Designing a minibinder against L-rhamnose mutarotase

A surface made mostly of loops and strands, mixing histidines and charged groups with prolines and glycines, poses a chemical problem: a binder must cover the nonpolar patches while compensating the polar groups for the water they lose. Such is the site considered here, on L-rhamnose mutarotase from Burkholderia orbicola. All structures and binding outcomes below are computed, not measured.

Target sequence: METIAFRMHLHPGKRDEYRRRHDAIWPELADALRAAGISDYWIFLDDDTHHLFAVLKRPADHRIAQLAETDVMRRWWAYMADLMATGPDGRPVEKALEPMFHLE

Starting binder, a helical minibinder of 65 residues: SEEERRRRENREIWERFLDRIRRALREGDEDGFYAAASDFYDFIGRIPEDEAEEAVAAYKRVLAA

Here is the predicted structure of the unmutated complex.
Amino acid sequence: METIAFRMHLHPGKRDEYRRRHDAIWPELADALRAAGISDYWIFLDDDTHHLFAVLKRPADHRIAQLAETDVMRRWWAYMADLMATGPDGRPVEKALEPMFHLE
Amino acid sequence: SEEERRRRENREIWERFLDRIRRALREGDEDGFYAAASDFYDFIGRIPEDEAEEAVAAYKRVLAA
């Protein structure tokens, strides 16, 4: 089980809608995230910079790459694309973050 | 004014990121695209919201072209 973090970019003024859509996350998407091995998934907002910081846990045998190709994940990305930075195919623009410290 | 100068300087910066994005798209450089897009959004996240909204609109036009 490893912890990873990455940063995404919320469009200005979209905080409340971003939260609202996640509060109503599709049950099918939540199931797909768990099936890929994702647990303890947090997204934090720095509203001063519009950065979204995601942290999650995944096992060595996770299926996150396969999740990215699923219909439900692609539909969710298309649904969220008006609120955040995405590439031409709707996939969120992400920057992997380097772990600097972990205290158990 | 000071505000007008700062706004002009900010636009010059994020326009240079958009040039990198255009080049990456033209060349099919996926890694370069995501790196430049991330840098663009990192910068505009630190400027006034109305300027950031303008920059986002420009980014979207680049993707649509």

Each round changes the template, meaning the best binder so far.

1. What does K60->Q do in the binder's helix 3, where the lysine only grazes target H11 and D82? Predicted affinity is about the same, and the template keeps K60. Glutamine still brushes H11, so the lysine's charge probably gains little from being near D82.

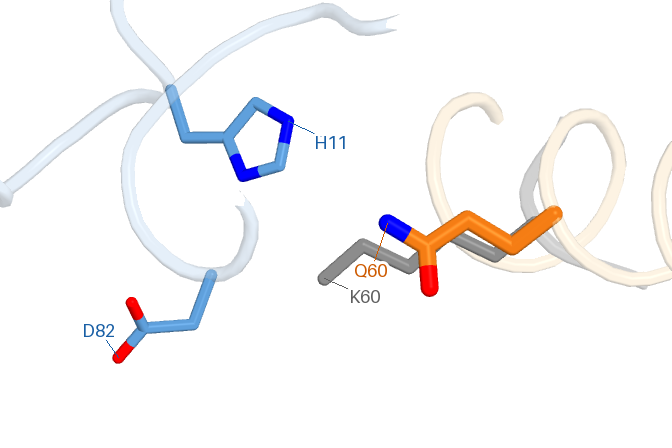
K60->Q, with the old side chain in gray, the new one in orange, and target H11 and D82 in blue. The close-ups each come from a single predicted structure, whose polar contacts are dashed; the text goes by what most predictions agree on, which may be fewer bonds.

2. Binder Y59, also in helix 3, hydrogen-bonds to the backbone of target T86, so how does Y59->M fare? The change is expected to reduce affinity and is dropped. No reliable bound structure emerges, but methionine lacks the hydroxyl that makes this bond, a plausible cause.

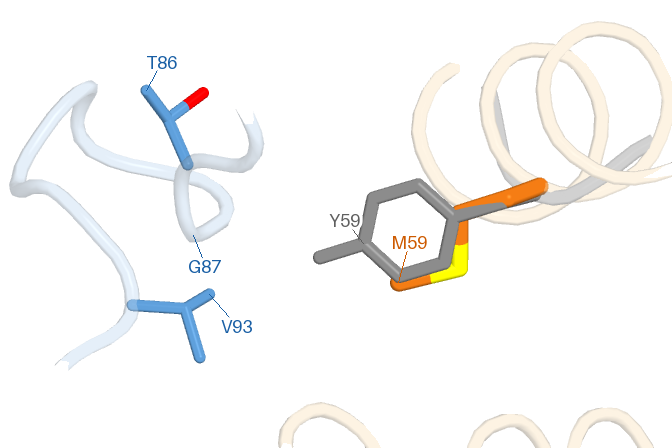
Y59->M beside target T86, G87 and V93.

3. What follows from A37->N in helix 2, where the alanine rests against target V93? Predicted affinity decreases, so alanine stays. The new contacts are uncertain, though a larger, polar amide would probably sit poorly against valine's methyl groups.

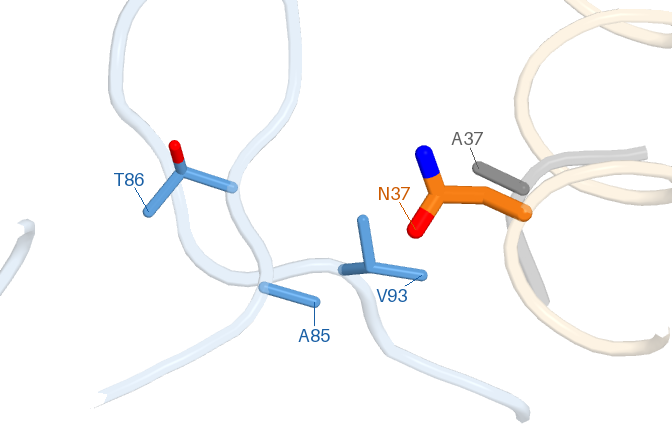
A37->N with target A85, T86 and V93.

4. The ring of binder Y41, in helix 2, lies against target H9, H11 and A85. What is the effect of Y41->D? It is predicted to destabilize the complex and is not kept. The binder cannot be placed with confidence, but a short, charged side chain seems a poor substitute for a broad ring.

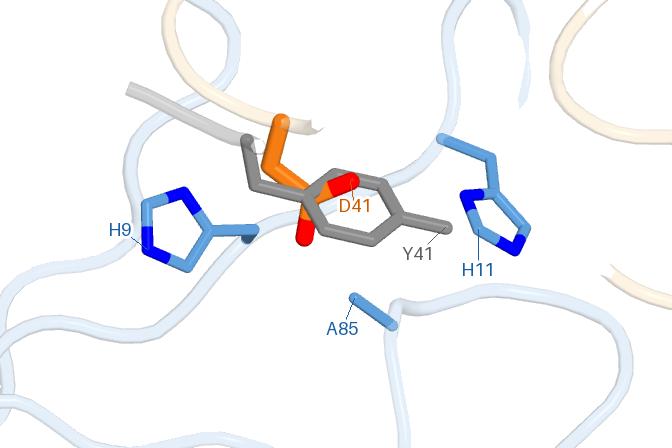
Y41->D with target H9, H11 and A85.

5. Does F33->L matter, given that this helix 2 phenylalanine covers target G87 and P88? Predicted affinity hardly moves, and F33 remains. Leucine may supply enough nonpolar surface for this loop, although the modelled arrangement is too uncertain to confirm it.

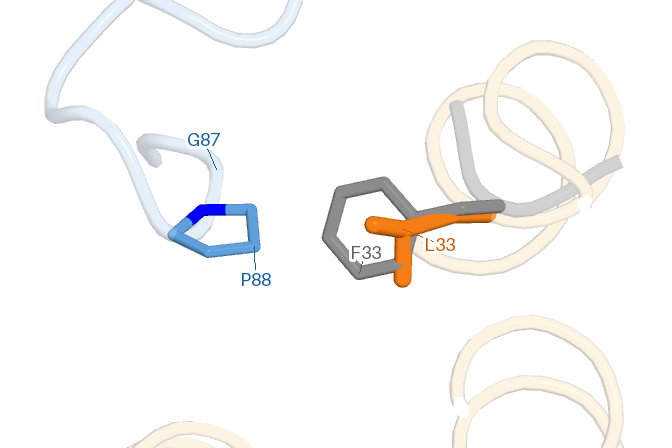
F33->L next to target G87 and P88.

6. Binder S38, in helix 2, makes only glancing contact with target H9, V93 and K95. What comes of S38->T? It is expected neither to help nor to hurt, and the template stands. Threonine leans on K95, while binder D42 loses its hydrogen bond to target H9, so gain and loss may cancel.

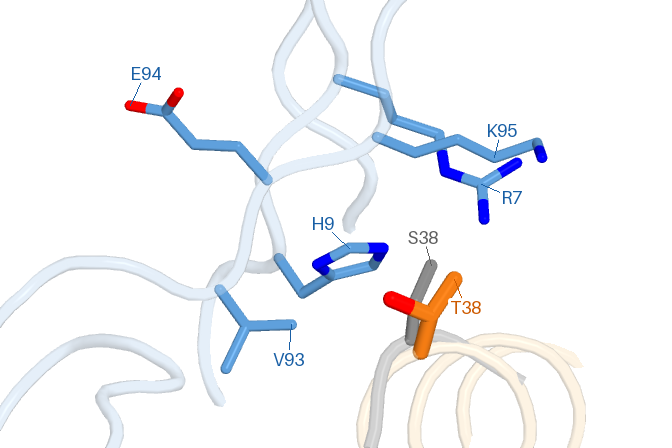
S38->T among target R7, H9, V93, E94 and K95.

7. How does F33->I/D42->R/E49->Q/A52->L play out? In the template, F33 covers target G87 and P88, and D42 forms a salt bridge with target R7 and hydrogen bonds to H9 and H51. In helix 3, binder E49 contacts target P12 and bonds to the G13 backbone, while binder A52 just reaches P12. Together the changes are expected to hurt, and all are discarded. There is no dependable structure to inspect. Placing arginine near the positive R7 is a reasonable suspect, but its effect is not isolated.

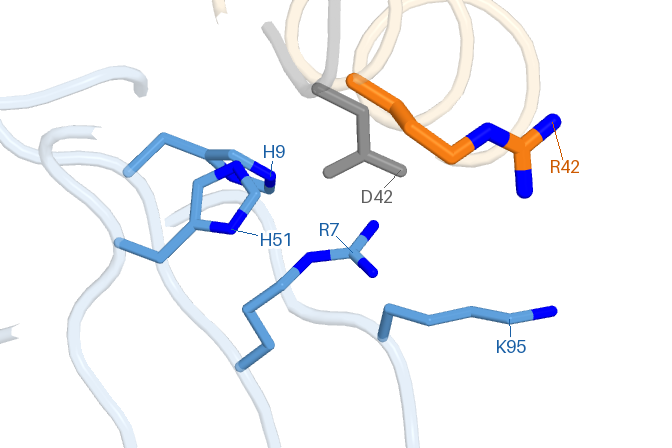
D42->R with target R7, H9, H51 and K95.

8. What about Y41->S, which puts a small, neutral side chain where the ring meets target H9, H11 and A85? Predicted affinity decreases, and the template is unchanged. The binding geometry is unresolved, but the result suggests that a hydroxyl without the ring is not enough.

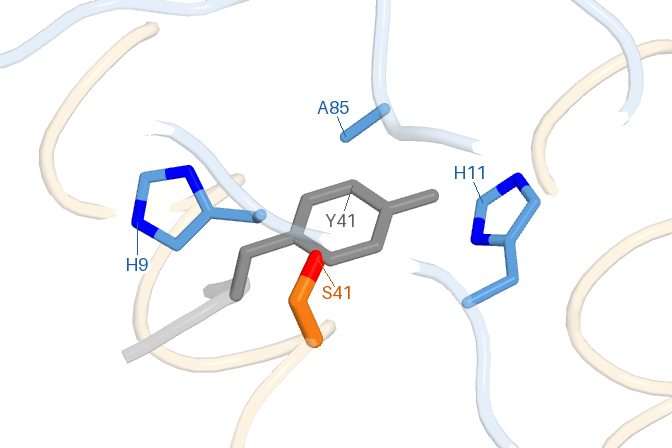
Y41->S with target H9, H11 and A85.

9. Binder A52 scarcely reaches target P12, so what does the longer side chain of A52->Q bring? Predicted affinity stays level, and the change is not adopted. Glutamine settles against P12 and hydrogen-bonds to target H50. The cost of ordering and desolvating a flexible amide may offset these contacts.

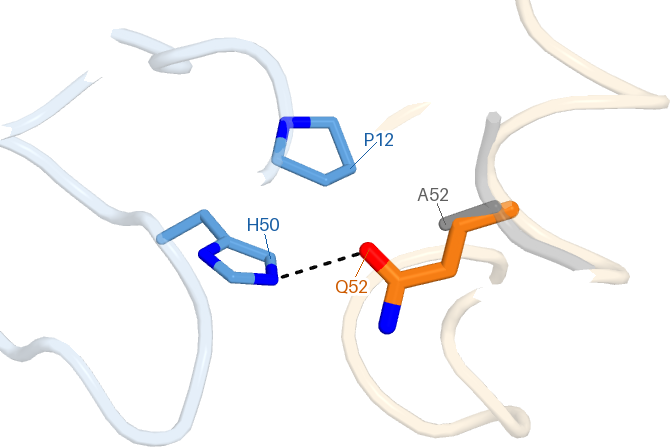
A52->Q near target P12 and H50.

10. What happens when Y41->F removes just the hydroxyl from the ring facing target H9, H11 and A85? Predicted affinity increases, and this design becomes the template. Phenylalanine keeps the same partners, and binder Y34 gains a hydrogen bond to target D89. The ring thus appears to do the main work, perhaps seating differently without its hydroxyl.

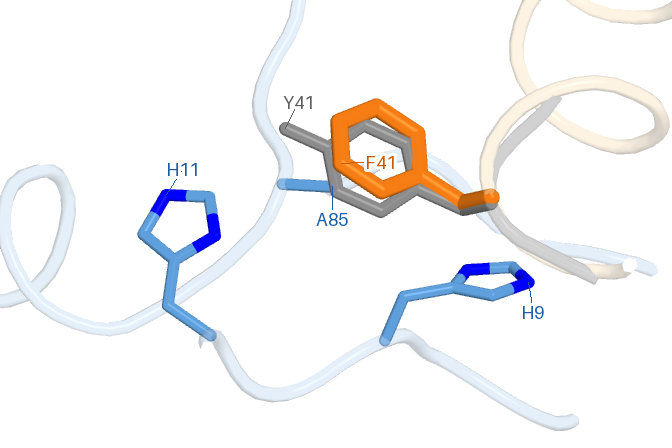
Y41->F with target H9, H11 and A85.

11. With binder F41 now lying on target H9, H11 and A85, how does F41->I compare? It is expected to reduce affinity sharply, so F41 stays. No trustworthy placement is found. Taken with aspartate and serine, the result suggests that this spot needs a flat aromatic face, which a branched hydrophobic side chain cannot offer.

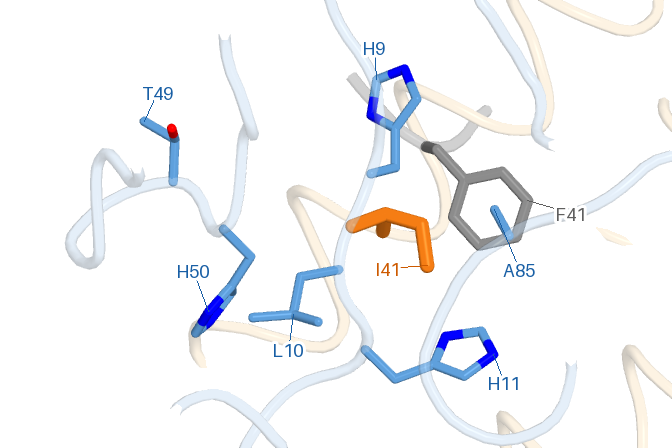
F41->I with target residues including H9, H11, H50 and A85.

12. What does S38->N do, where the serine skims target R7, H9, V93 and K95? It is predicted to stabilize the complex greatly and enters the template. Asparagine hydrogen-bonds to target H9 and the backbone of E94. Elsewhere, binder A52 closes onto target P12, binder Y34 loses its contacts with target G87 and D89, and binder D42 gives up its bond to H9. An amide both donates and accepts hydrogen bonds, and probably spans a gap that serine and threonine cannot.

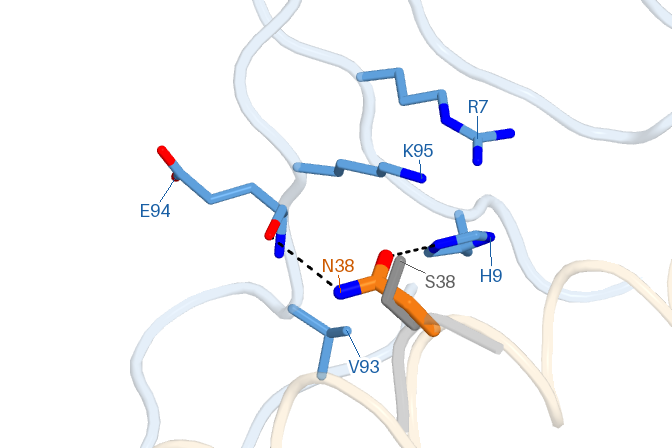
S38->N among target R7, H9, V93, E94 and K95.

13. On this template, binder K60 lightly brushes target H11, A81 and D82. How does K60->Q fare here? There is no appreciable shift in predicted affinity, so lysine is retained. Glutamine stays in faint contact with H11 and A81, as befits a peripheral position.

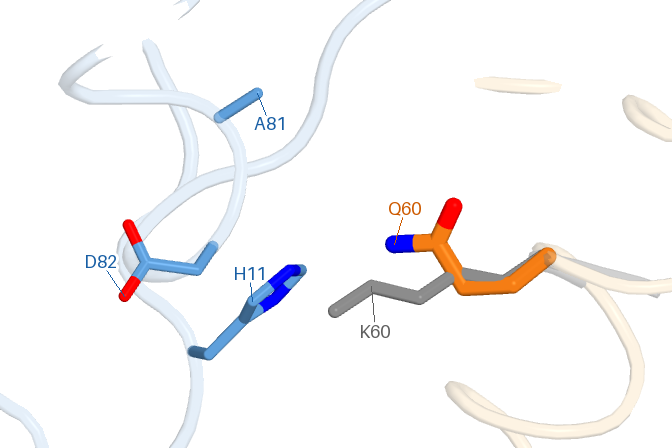
K60->Q near target H11, A81 and D82.

14. What results from F41->Y/A52->G/E53->Q/K60->Q? Beforehand, F41 lies on target H9, H11 and A85, binder A52 rests on target P12, binder E53 grazes that proline, and binder K60 brushes target H11, A81 and D82. The combination is expected to enhance affinity and is carried forward whole. Y41 keeps the ring contacts and adds a hydrogen bond to H11, and Q53 bonds to the P12 backbone, while G52 and Q60 touch the target only lightly. Binder Y34 regains its bond to target D89, and binder I44 meets P12. The new bonds may explain the gain, but no single change can take the credit.

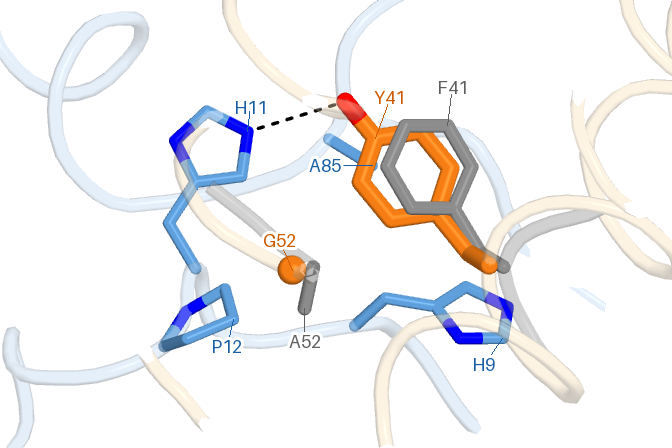
F41->Y/A52->G with target H9, H11, P12 and A85.

15. Does I47->L make a difference, in a binder loop position with no lasting contact to the target? Predicted affinity increases, and L47 joins the template. Leucine makes no steady contact either, so the interface does not explain the result. An effect on the loop's shape is one possibility.

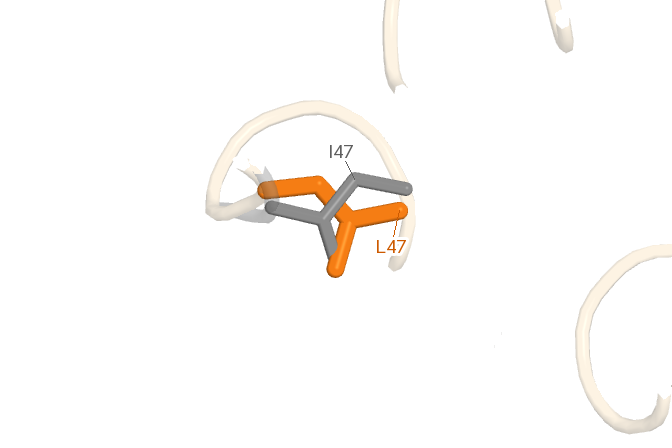
I47->L, with no target residue close enough to be drawn.

16. How does the template respond to D42->P/G45->M/V56->I/Y59->T? D42 pairs with target R7 and bonds to H51, and the binder's G45 backbone bonds to target H50. Binder V56 rests on target H11, and binder Y59 bonds to the target's T86 backbone. Predicted affinity decreases steeply, and the set is rejected. P42 now contacts target H9, M45 lies on target H11, P12 and H50, and I56 meets H11 and P12, but T59 has no stable partner. Binder N38 gains a bond to R7, while binder Y41 and E49 lose hold of H11 and P12, respectively. Added packing apparently cannot repay the lost polar bonds, and proline may distort helix 2, though the causes cannot be separated.

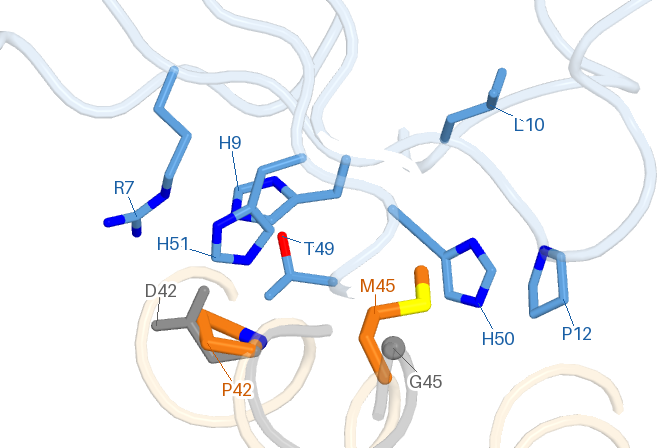
D42->P/G45->M with target residues including R7, H9, P12, H50 and H51.

17. What does D42->M do alone, replacing the aspartate that engages target R7 and H51? It is expected to hurt badly, and D42 stays. Methionine lies against target R7, H9 and H51, binder N38 gains a bond to R7, and binder L63 loses contact with target P88. The likely cause is the missing carboxylate, which the arginine and proline variants also lack.

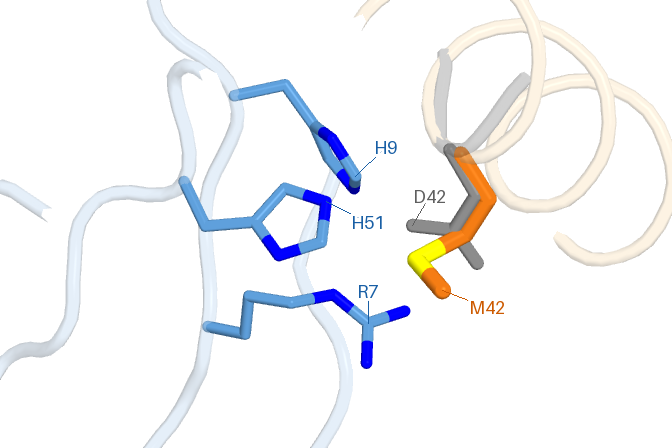
D42->M with target R7, H9 and H51.

18. Where does N38->Q/G45->A/E49->D/V56->T lead? N38 bonds to target H9 and the E94 backbone, the binder's G45 backbone bonds to target H50, and binder E49 and V56 rest on target P12 and H11, respectively. The set is predicted to destabilize the complex severely and is left out. Its contacts cannot be read reliably. A longer amide may overshoot at position 38, or a methyl group may crowd position 45, but any of these conservative-looking changes could contribute.

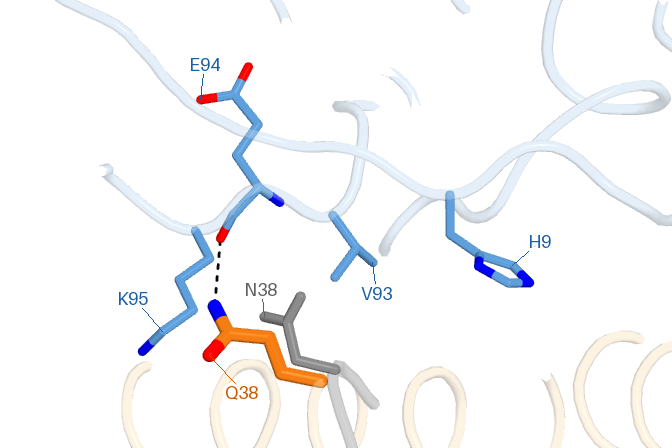
N38->Q with target H9, V93, E94 and K95.

The best design is the template from round 15, which carries S38->N/I47->L/A52->G/E53->Q/K60->Q, with position 41 back at tyrosine. Its predicted affinity is far higher than that of the starting binder, and its interface is modelled with confidence.

Final sequence: SEEERRRRENREIWERFLDRIRRALREGDEDGFYAAANDFYDFIGRLPEDEGQEAVAAYQRVLAA

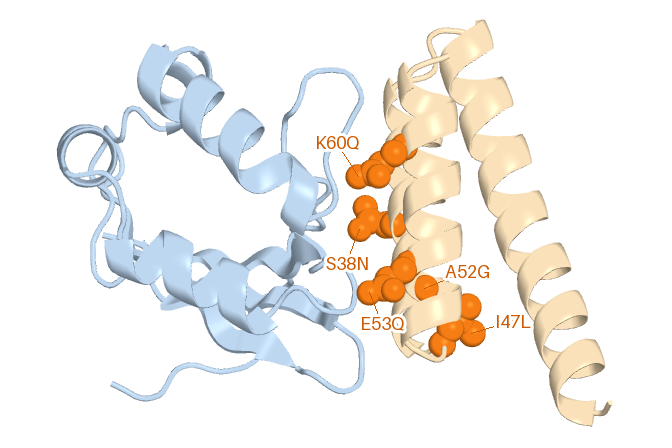
The final complex, with the target in pale blue, the binder in pale orange, and side chains that differ from the start as orange spheres.

For this target, the predictions favor an interface centred on the binder's helix 2. Position 38 does best with asparagine, linking target H9 to the E94 backbone. Position 41 needs an aromatic ring, phenylalanine or tyrosine, against target H9, H11 and A85. Position 42 calls for aspartate facing target R7 and H51.

Around this core, the predictions favor a small alanine at binder position 37 against target V93, and tyrosine at 59 to reach the target's T86 backbone. Leucine is preferred to isoleucine at loop position 47. The best design also covers target G87 and P88 with its nonpolar F33 and L63, and bonds to target H50 and P12 through its G45 and Q53, although the separate value of these contacts is not established. Binder positions 52 and 60 appear tolerant.

The changes to avoid are removing the ring at 41, trading the charge at 42 for nonpolar bulk, and putting a larger polar group at 37. Extra contacts alone do not reliably raise predicted affinity here, and side chains seem to do best when both their reach and their chemistry match the target groups they face.